Mutating a minibinder against a glutaredoxin domain-containing protein

The target is a eukaryotic glutaredoxin domain-containing protein: MALAKAKDLVANDPVCVFSKSYCPYCKQVKQLLQSLGVKFKAVELDQESDGGELQAALAEWTGQRTVPNVFIGGQHIGGCDSTVAKHKEGQLVPLLQQAKAL

The starting binder, the first baseline, is: SVTIRQLINAIEKSLVDMYEDLKDFDPDKKDEMRKAIREYEKYFRLLKKVSKKNGGDSDDEGLNPEEREIVRRAKKFLKEDQPQLYERMERQ

Predicted starting complex, target first:
Amino acid sequence: MALAKAKDLVANDPVCVFSKSYCPYCKQVKQLLQSLGVKFKAVELDQESDGGELQAALAEWTGQRTVPNVFIGGQHIGGCDSTVAKHKEGQLVPLLQQAKAL
Amino acid sequence: SVTIRQLINAIEKSLVDMYEDLKDFDPDKKDEMRKAIREYEKYFRLLKKVSKKNGGDSDDEGLNPEEREIVRRAKKFLKEDQPQLYERMERQ
Repeated sequence: MALAKAKDLVANDPVCVFSKSYCPYCKQVKQLLQSLGVKFKAVELDQESDGGELQAALAEWTGQRTVPNVFIGGQHIGGCDSTVAKHKEGQLVPLLQQAKAL
Repeated sequence: SVTIRQLINAIEKSLVDMYEDLKDFDPDKKDEMRKAIREYEKYFRLLKKVSKKNGGDSDDEGLNPEEREIVRRAKKFLKEDQPQLYERMERQ
């Protein structure tokens, strides 16, 4: 159930960020995406009744337990450091464009 | 409007979750989470003091100016830090 839900969210949203509302690293990623004009789906795991199950499913599926957990065009990007690094390397905007998020 | 009881409950729940999450972060990434925890702990302690003095949980009425400022700052903090949570609290 949780794995299928996570995969559906990733498949149906060009940019999907699994997040926790209080997490400063999640806020950094959201701010970056907002600064680029990207519309994204933020799933606040701390406010979802099945958030713990979703987080565990993401960890099993991707190898990443931590938030933020970022997907663009169905591709697992990683966390805050990975997302910021891709941007600094000029790779994030093309991914967003390919996903039609820009 | 958001009550002192709602603020305390939301901050406490966030702290419990943050302490648990801290266990999963890499050592070099714990500093920002610890800073966030300290900010939440500050408002938790301040709001508990206001609540204790006023005979339990109360709304803004009956608070002295210093207590009103504490509540105002806590509301601003939580609204900026967790806006979706704050919006839901306002609807209760």

All structures and changes in binding described here are computed predictions, not measurements.

Does K29I strengthen or weaken the predicted complex? It weakens it greatly. The binder's K29, in a loop, forms a salt bridge with target D81 and a backbone hydrogen bond to target Y25. With isoleucine, no reliable binding arrangement emerges, which suggests that the lost charge matters.

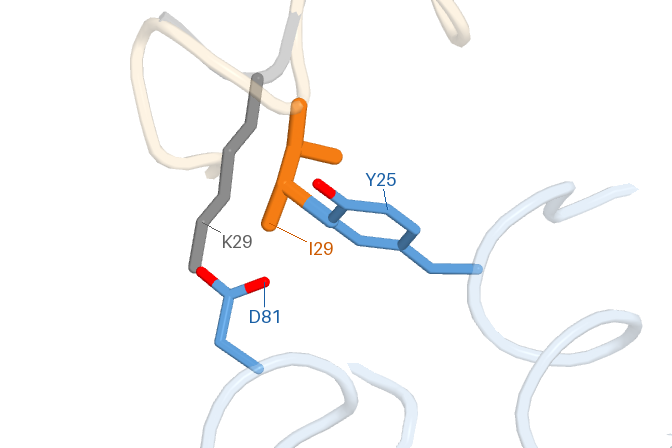
K29I beside target Y25 and D81, with the old side chain gray, the new one orange and target residues blue. These views use one predicted model apiece and draw its polar contacts as dashes; the text follows the consensus of the predictions, so the two can differ.

Is E32R an upgrade? Yes, a predicted upgrade, and it becomes the baseline. Like the glutamate it replaces in helix 2, arginine lies against target P24 and Y25, but it adds hydrogen bonds to target Q28 and the P24 backbone. Its longer reach may explain the gain, although binder D24 also acquires a salt bridge to target R65, and binder Y40 meets target Y22.

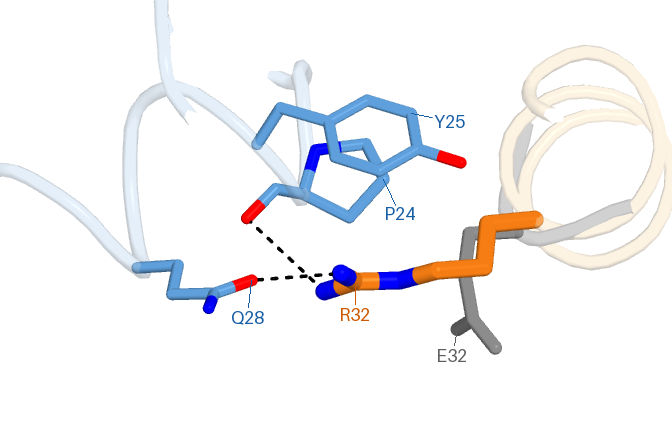
E32R with target P24, Y25 and Q28.

Is predicted binding preserved, improved or reduced following K13D/S14F/R32L? It is sharply reduced. In helix 1 of the baseline, K13 hydrogen-bonds to the backbone of target D46 and S14 grazes target Y22. The mutations remove two positively charged hydrogen-bond donors and add a bulky ring. The binder can no longer be placed with confidence, and no single mutation can be blamed.

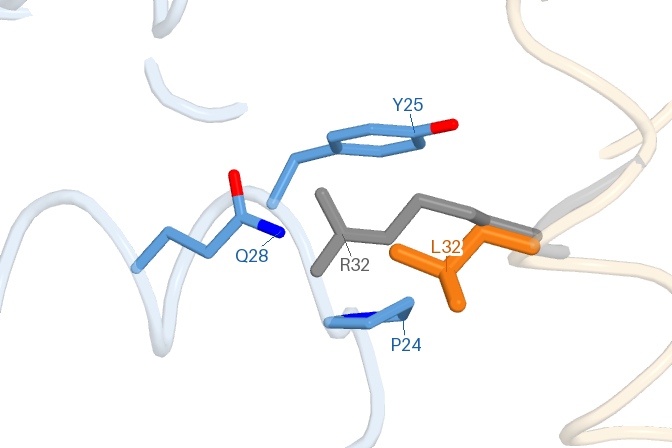
R32L with target P24, Y25 and Q28.

Would M33I likely compromise the binder's hold on the target? Unlikely; the modelled hold stays about the same, and the baseline keeps methionine. In helix 2, M33 rests on target Y22 and P24, whereas isoleucine rests on P24 and Y25. Binder D17 also gains bonds to target K20 and Y22. Another aliphatic side chain seems acceptable against these rings.

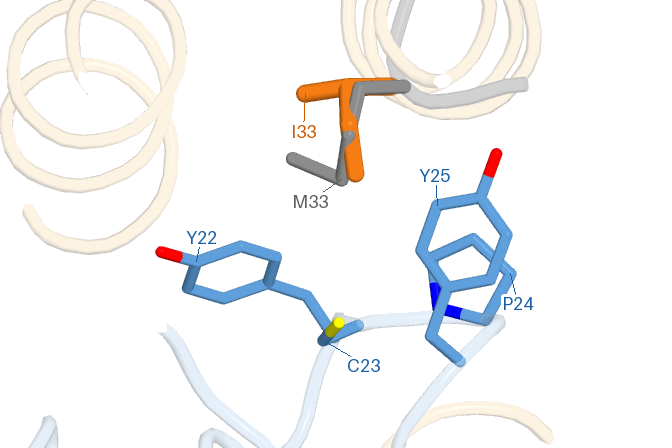
M33I with target Y22, C23, P24 and Y25.

Is there any binding benefit from K29W? None; it is predicted to be a serious liability. Tryptophan still touches target Y25 but loses the backbone hydrogen bond to it and the salt bridge to target D81. Binder D24 also loses its bridge to target R65. A large ring apparently cannot replace lysine's polar interactions.

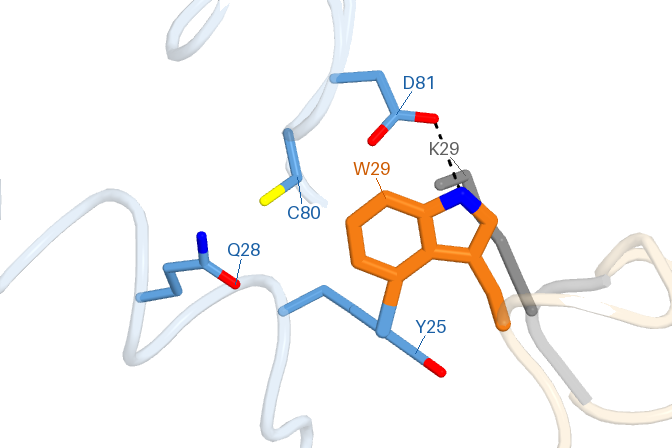
K29W with target Y25, Q28, C80 and D81.

Is Q82N good or bad for binding? Neither, by prediction, so the baseline stands. The shorter amide keeps this loop position against target S21 and adds hydrogen bonds to target S21 and Q47, while binder D17 gains bonds to target K20 and Y22. Extra hydrogen bonds need not help, perhaps because they replace bonds to water.

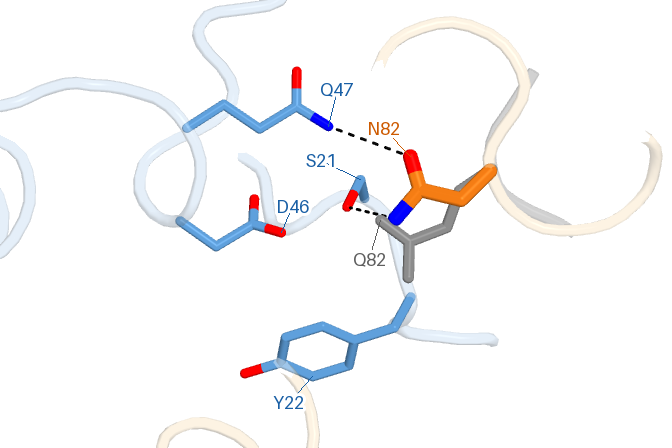
Q82N with target S21, Y22, D46 and Q47.

Does L85H strengthen or weaken the modelled complex? It does neither, and is not kept. Leucine in helix 4 only brushes target Q47, while histidine sits against it and forms a hydrogen bond. Binder D17 gains bonds to target K20 and Y22, but binder D24 loses its salt bridge to target R65, so the changes may offset one another.

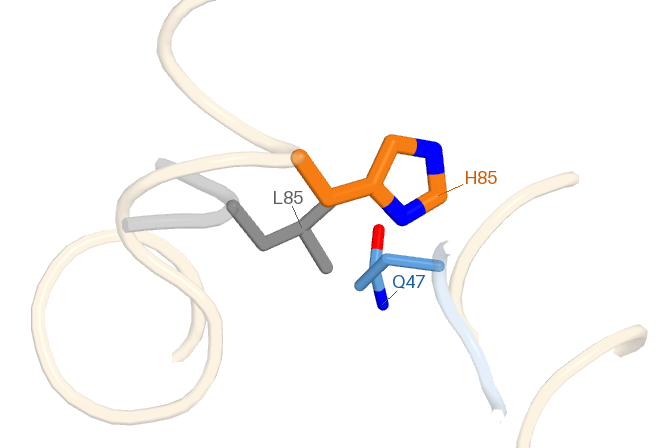
L85H with target Q47.

Is F25Y an upgrade? Yes, a computed upgrade, and it joins E32R in the baseline. The binder's loop phenylalanine leans on the target's own Y25. Tyrosine keeps that contact, reaches target T66 and hydrogen-bonds to the backbone of target V67. The added hydroxyl probably anchors the ring, and the gain comes despite the loss of the salt bridge between binder D24 and target R65.

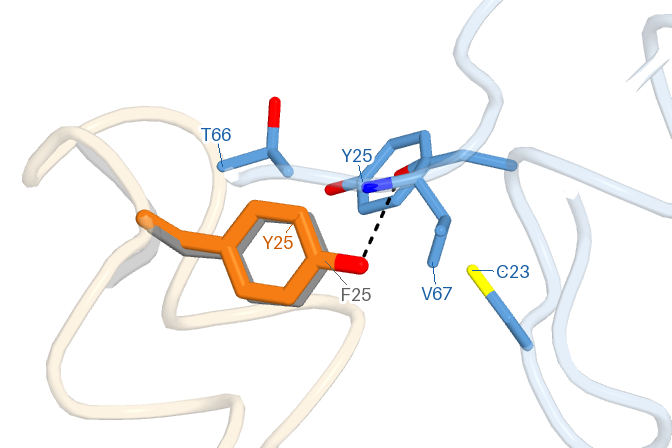
F25Y with target C23, Y25, T66 and V67.

Is binding preserved, improved or reduced following D17Y/K29W/D81Y? It is predicted to fall steeply, with no dependable placement of the binder. Large rings replace binder D17, which touches target Y22, and binder K29 and D81, which form salt bridges with target D81 and K27 respectively. K29W is very damaging alone and may be explanation enough.

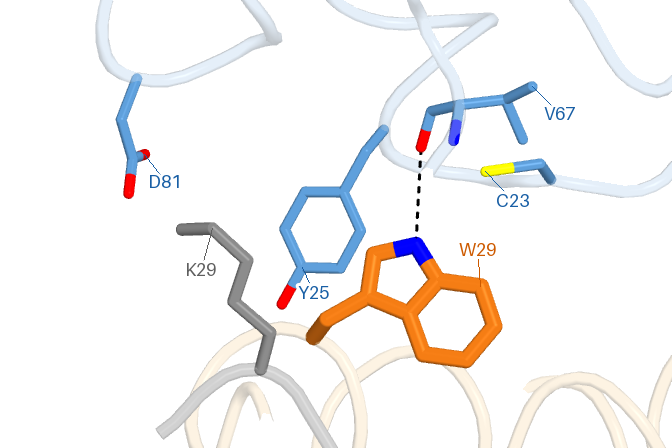
K29W with target C23, Y25, V67 and D81.

Would D81K likely compromise the binder's hold? Yes, the predicted hold loosens. The binder's D81, in helix 3, engages target K27 through a salt bridge and a backbone hydrogen bond. Lysine loses both and merely skims target S21. New contacts elsewhere do not compensate, suggesting that target K27 is best met by a negative charge.

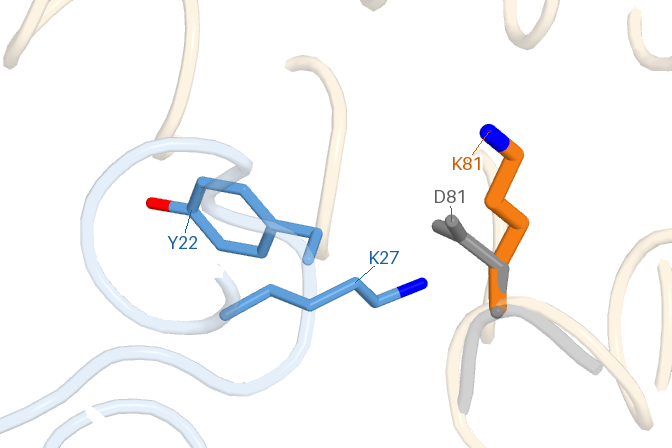
D81K with target Y22 and K27.

Does M33K bring any binding benefit? None; it is a major predicted liability. Methionine covers target Y22 and P24, whereas lysine touches only target Y25. Binder D21 also loses its hydrogen bond to target Y22, and the two Y25 rings part. Since isoleucine is tolerated, the likely problem is placing a charge against a largely nonpolar patch.

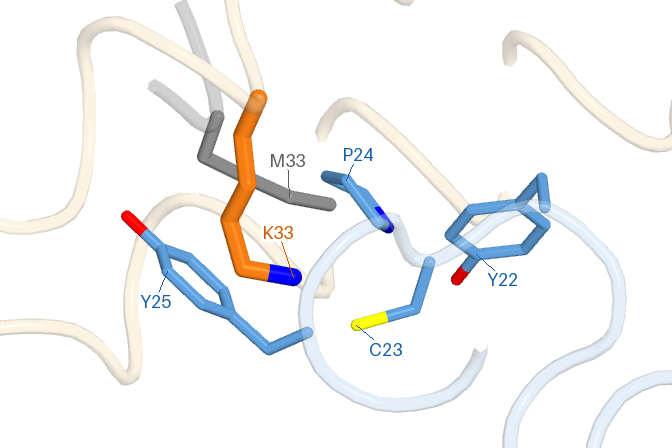
M33K with target Y22, C23, P24 and Y25.

Is K29R/R32V/D81V good or bad for predicted binding? Very bad. Arginine at binder position 29 retains lysine's interactions, including the salt bridge. However, V32 gives up the hydrogen bonds to target P24 and Q28, and V81 abandons target K27. That last loss echoes D81K and plausibly contributes, though this design does not separate the three effects.

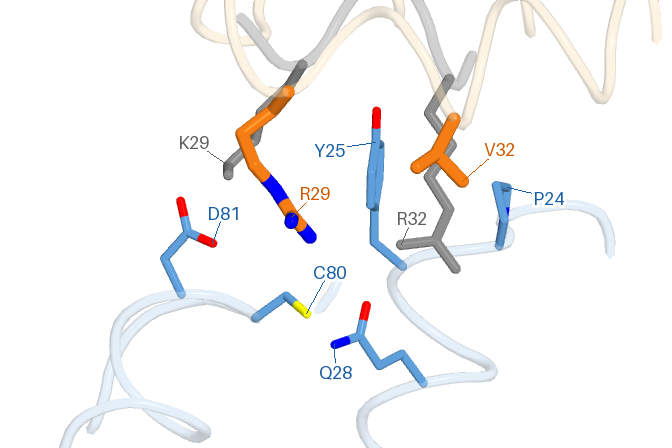
K29R and R32V with target P24, Y25, Q28, C80 and D81.

Does K29Y strengthen or weaken the computed complex? It weakens it. Tyrosine preserves the backbone hydrogen bond to target Y25 and offers target D81 a hydrogen bond in place of the salt bridge. This partial substitute may be why it costs less than isoleucine or tryptophan while still falling short of lysine.

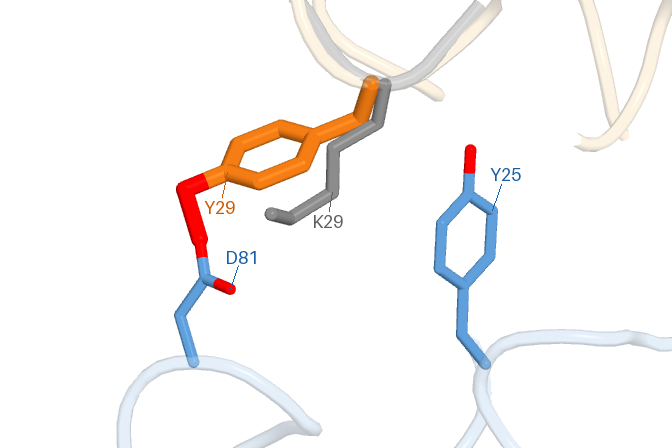
K29Y with target Y25 and D81.

Is D24Y/R32T/Q82S an upgrade? No, the prediction is more of a sidegrade, and the baseline stays. Binder Y24 still lies against target R65, and S82 keeps target S21 but loses Y22. T32 stays on target P24 and Y25, trading arginine's hydrogen bonds for one to that tyrosine. Gains elsewhere, including a salt bridge from binder D17 to target K20, may balance the losses.

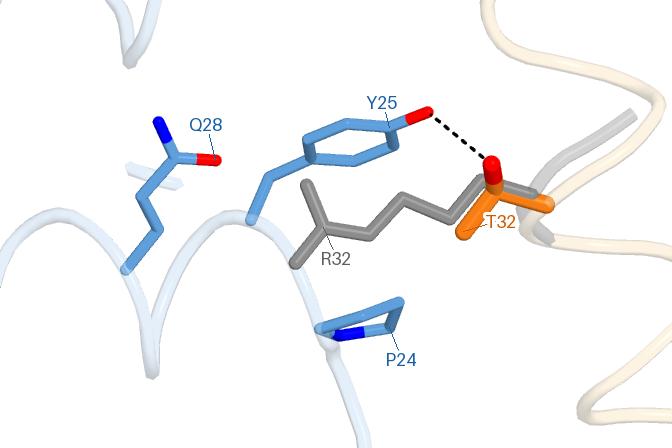
R32T with target P24, Y25 and Q28.

Is predicted binding preserved, improved or reduced following S14T/D17M/R32L? It is improved, and all three mutations enter the baseline. In helix 1, T14 makes fuller contact with target Y22 than serine does, and M17 keeps that tyrosine while reaching target D46. L32 loses arginine's hydrogen bonds but stays on target P24 and Y25, which gain contacts from binder A36 and M33 respectively. Better nonpolar fit is a plausible cause, with credit going to the set. Evidently R32L, also part of K13D/S14F/R32L, is workable in different company.

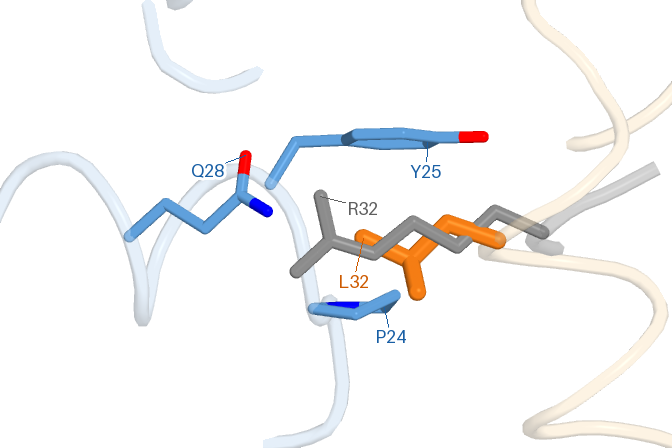
R32L with target P24, Y25 and Q28.

Would L32A likely compromise the binder's hold? Yes, it is expected to. Alanine still touches target P24 and Y25 and even adds a backbone hydrogen bond to the latter, so the contacts alone do not explain the decline. A methyl group may simply cover less of those rings than leucine does.

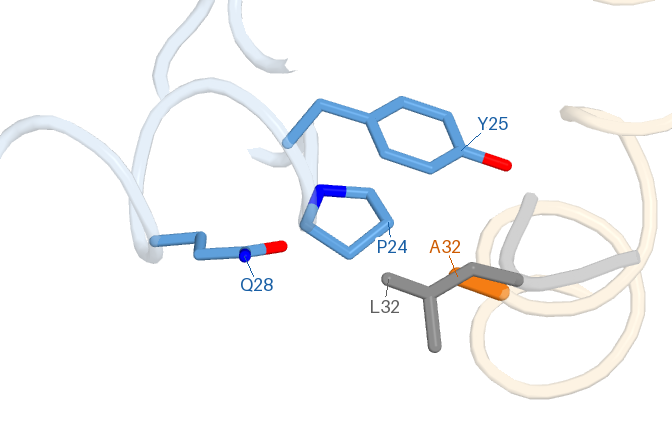
L32A with target P24, Y25 and Q28.

Is there any binding benefit from Y25V/Q82T/R88Q? None; the predicted cost is large. Valine loses the binder tyrosine's contacts with target Y25, T66 and V67, and binder M33 slips off target C23 and Y25. T82 stays against target S21 and Y22 without the hydrogen bond to S21, while Q88 in helix 4 keeps only a hydrogen bond to target Q47. The missing ring is the leading suspect, but is not tested alone.

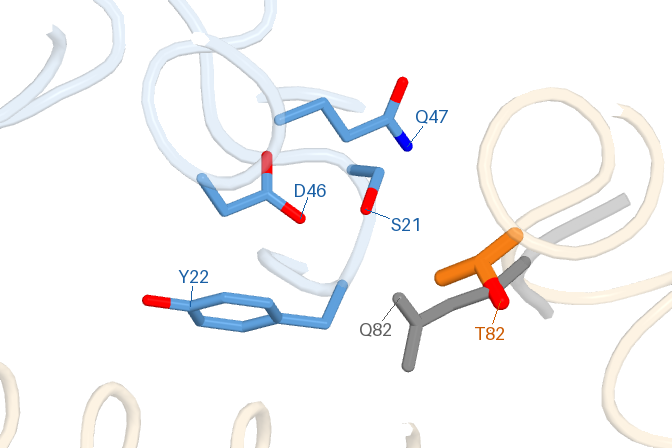
Q82T with target S21, Y22, D46 and Q47.

Is M17H/Y25S/M33Y good or bad for modelled binding? Very bad. Binder H17 keeps target Y22 but loses D46, and S25 makes no lasting contact. Binder Y33 touches target P24 and Y25 but loses C23 and the backbone hydrogen bond to Y25. Shrinking binder position 25 again accompanies a large decline, although the other mutations may share the blame.

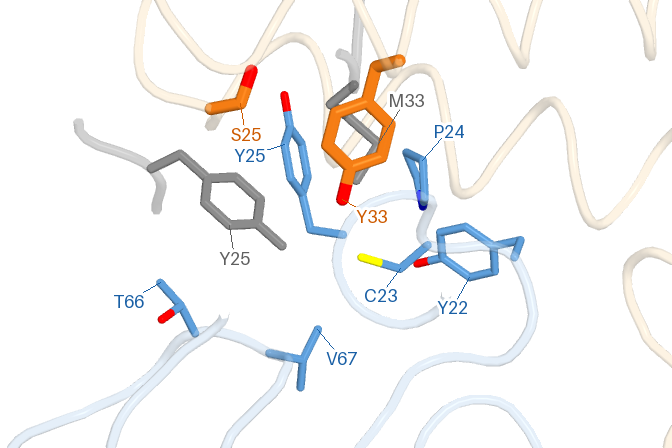
M33Y and Y25S with target Y22, C23, P24, Y25, T66 and V67.

The best design carries S14T/D17M/F25Y/E32L relative to the start, has a confidently modelled interface and is predicted to bind far better: SVTIRQLINAIEKTLVMMYEDLKDYDPDKKDLMRKAIREYEKYFRLLKKVSKKNGGDSDDEGLNPEEREIVRRAKKFLKEDQPQLYERMERQ

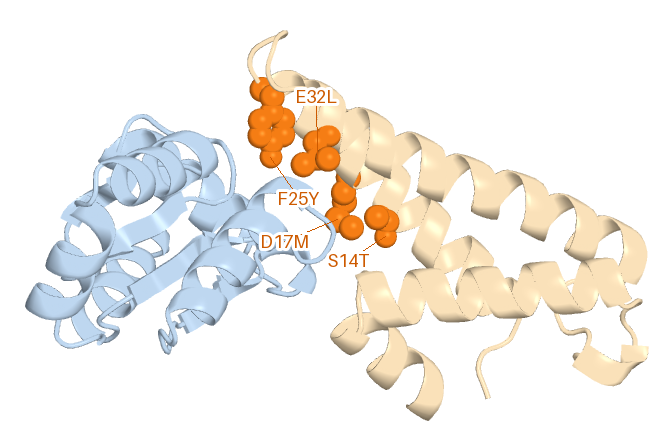
The final complex, with the target pale blue, the binder pale orange and side chains that differ from the start as orange spheres.

The predictions favor a binder that covers the target's stretch from Y22 to Y25 with largely nonpolar side chains. Binder T14, M17 and M18 meet target Y22, while L32, M33 and A36 gather around target P24. Position 32 does better with leucine than alanine, and with arginine than glutamate. Position 33 accepts methionine or isoleucine, but not lysine. At binder position 25, tyrosine is favored, supplying both a ring and a hydrogen bond to the backbone of target V67.

Around this patch, the predictions favor complementary charges: binder K29 for target D81, binder D81 for target K27 and, though never varied, binder D21 for target K20. Extra hydrogen bonds from binder positions 82 and 85 bring no clear gain. The changes to avoid are removing the positive charge at binder position 29, reversing the charge at 81, putting lysine at 33 and, probably, replacing the ring at 25 with a small side chain.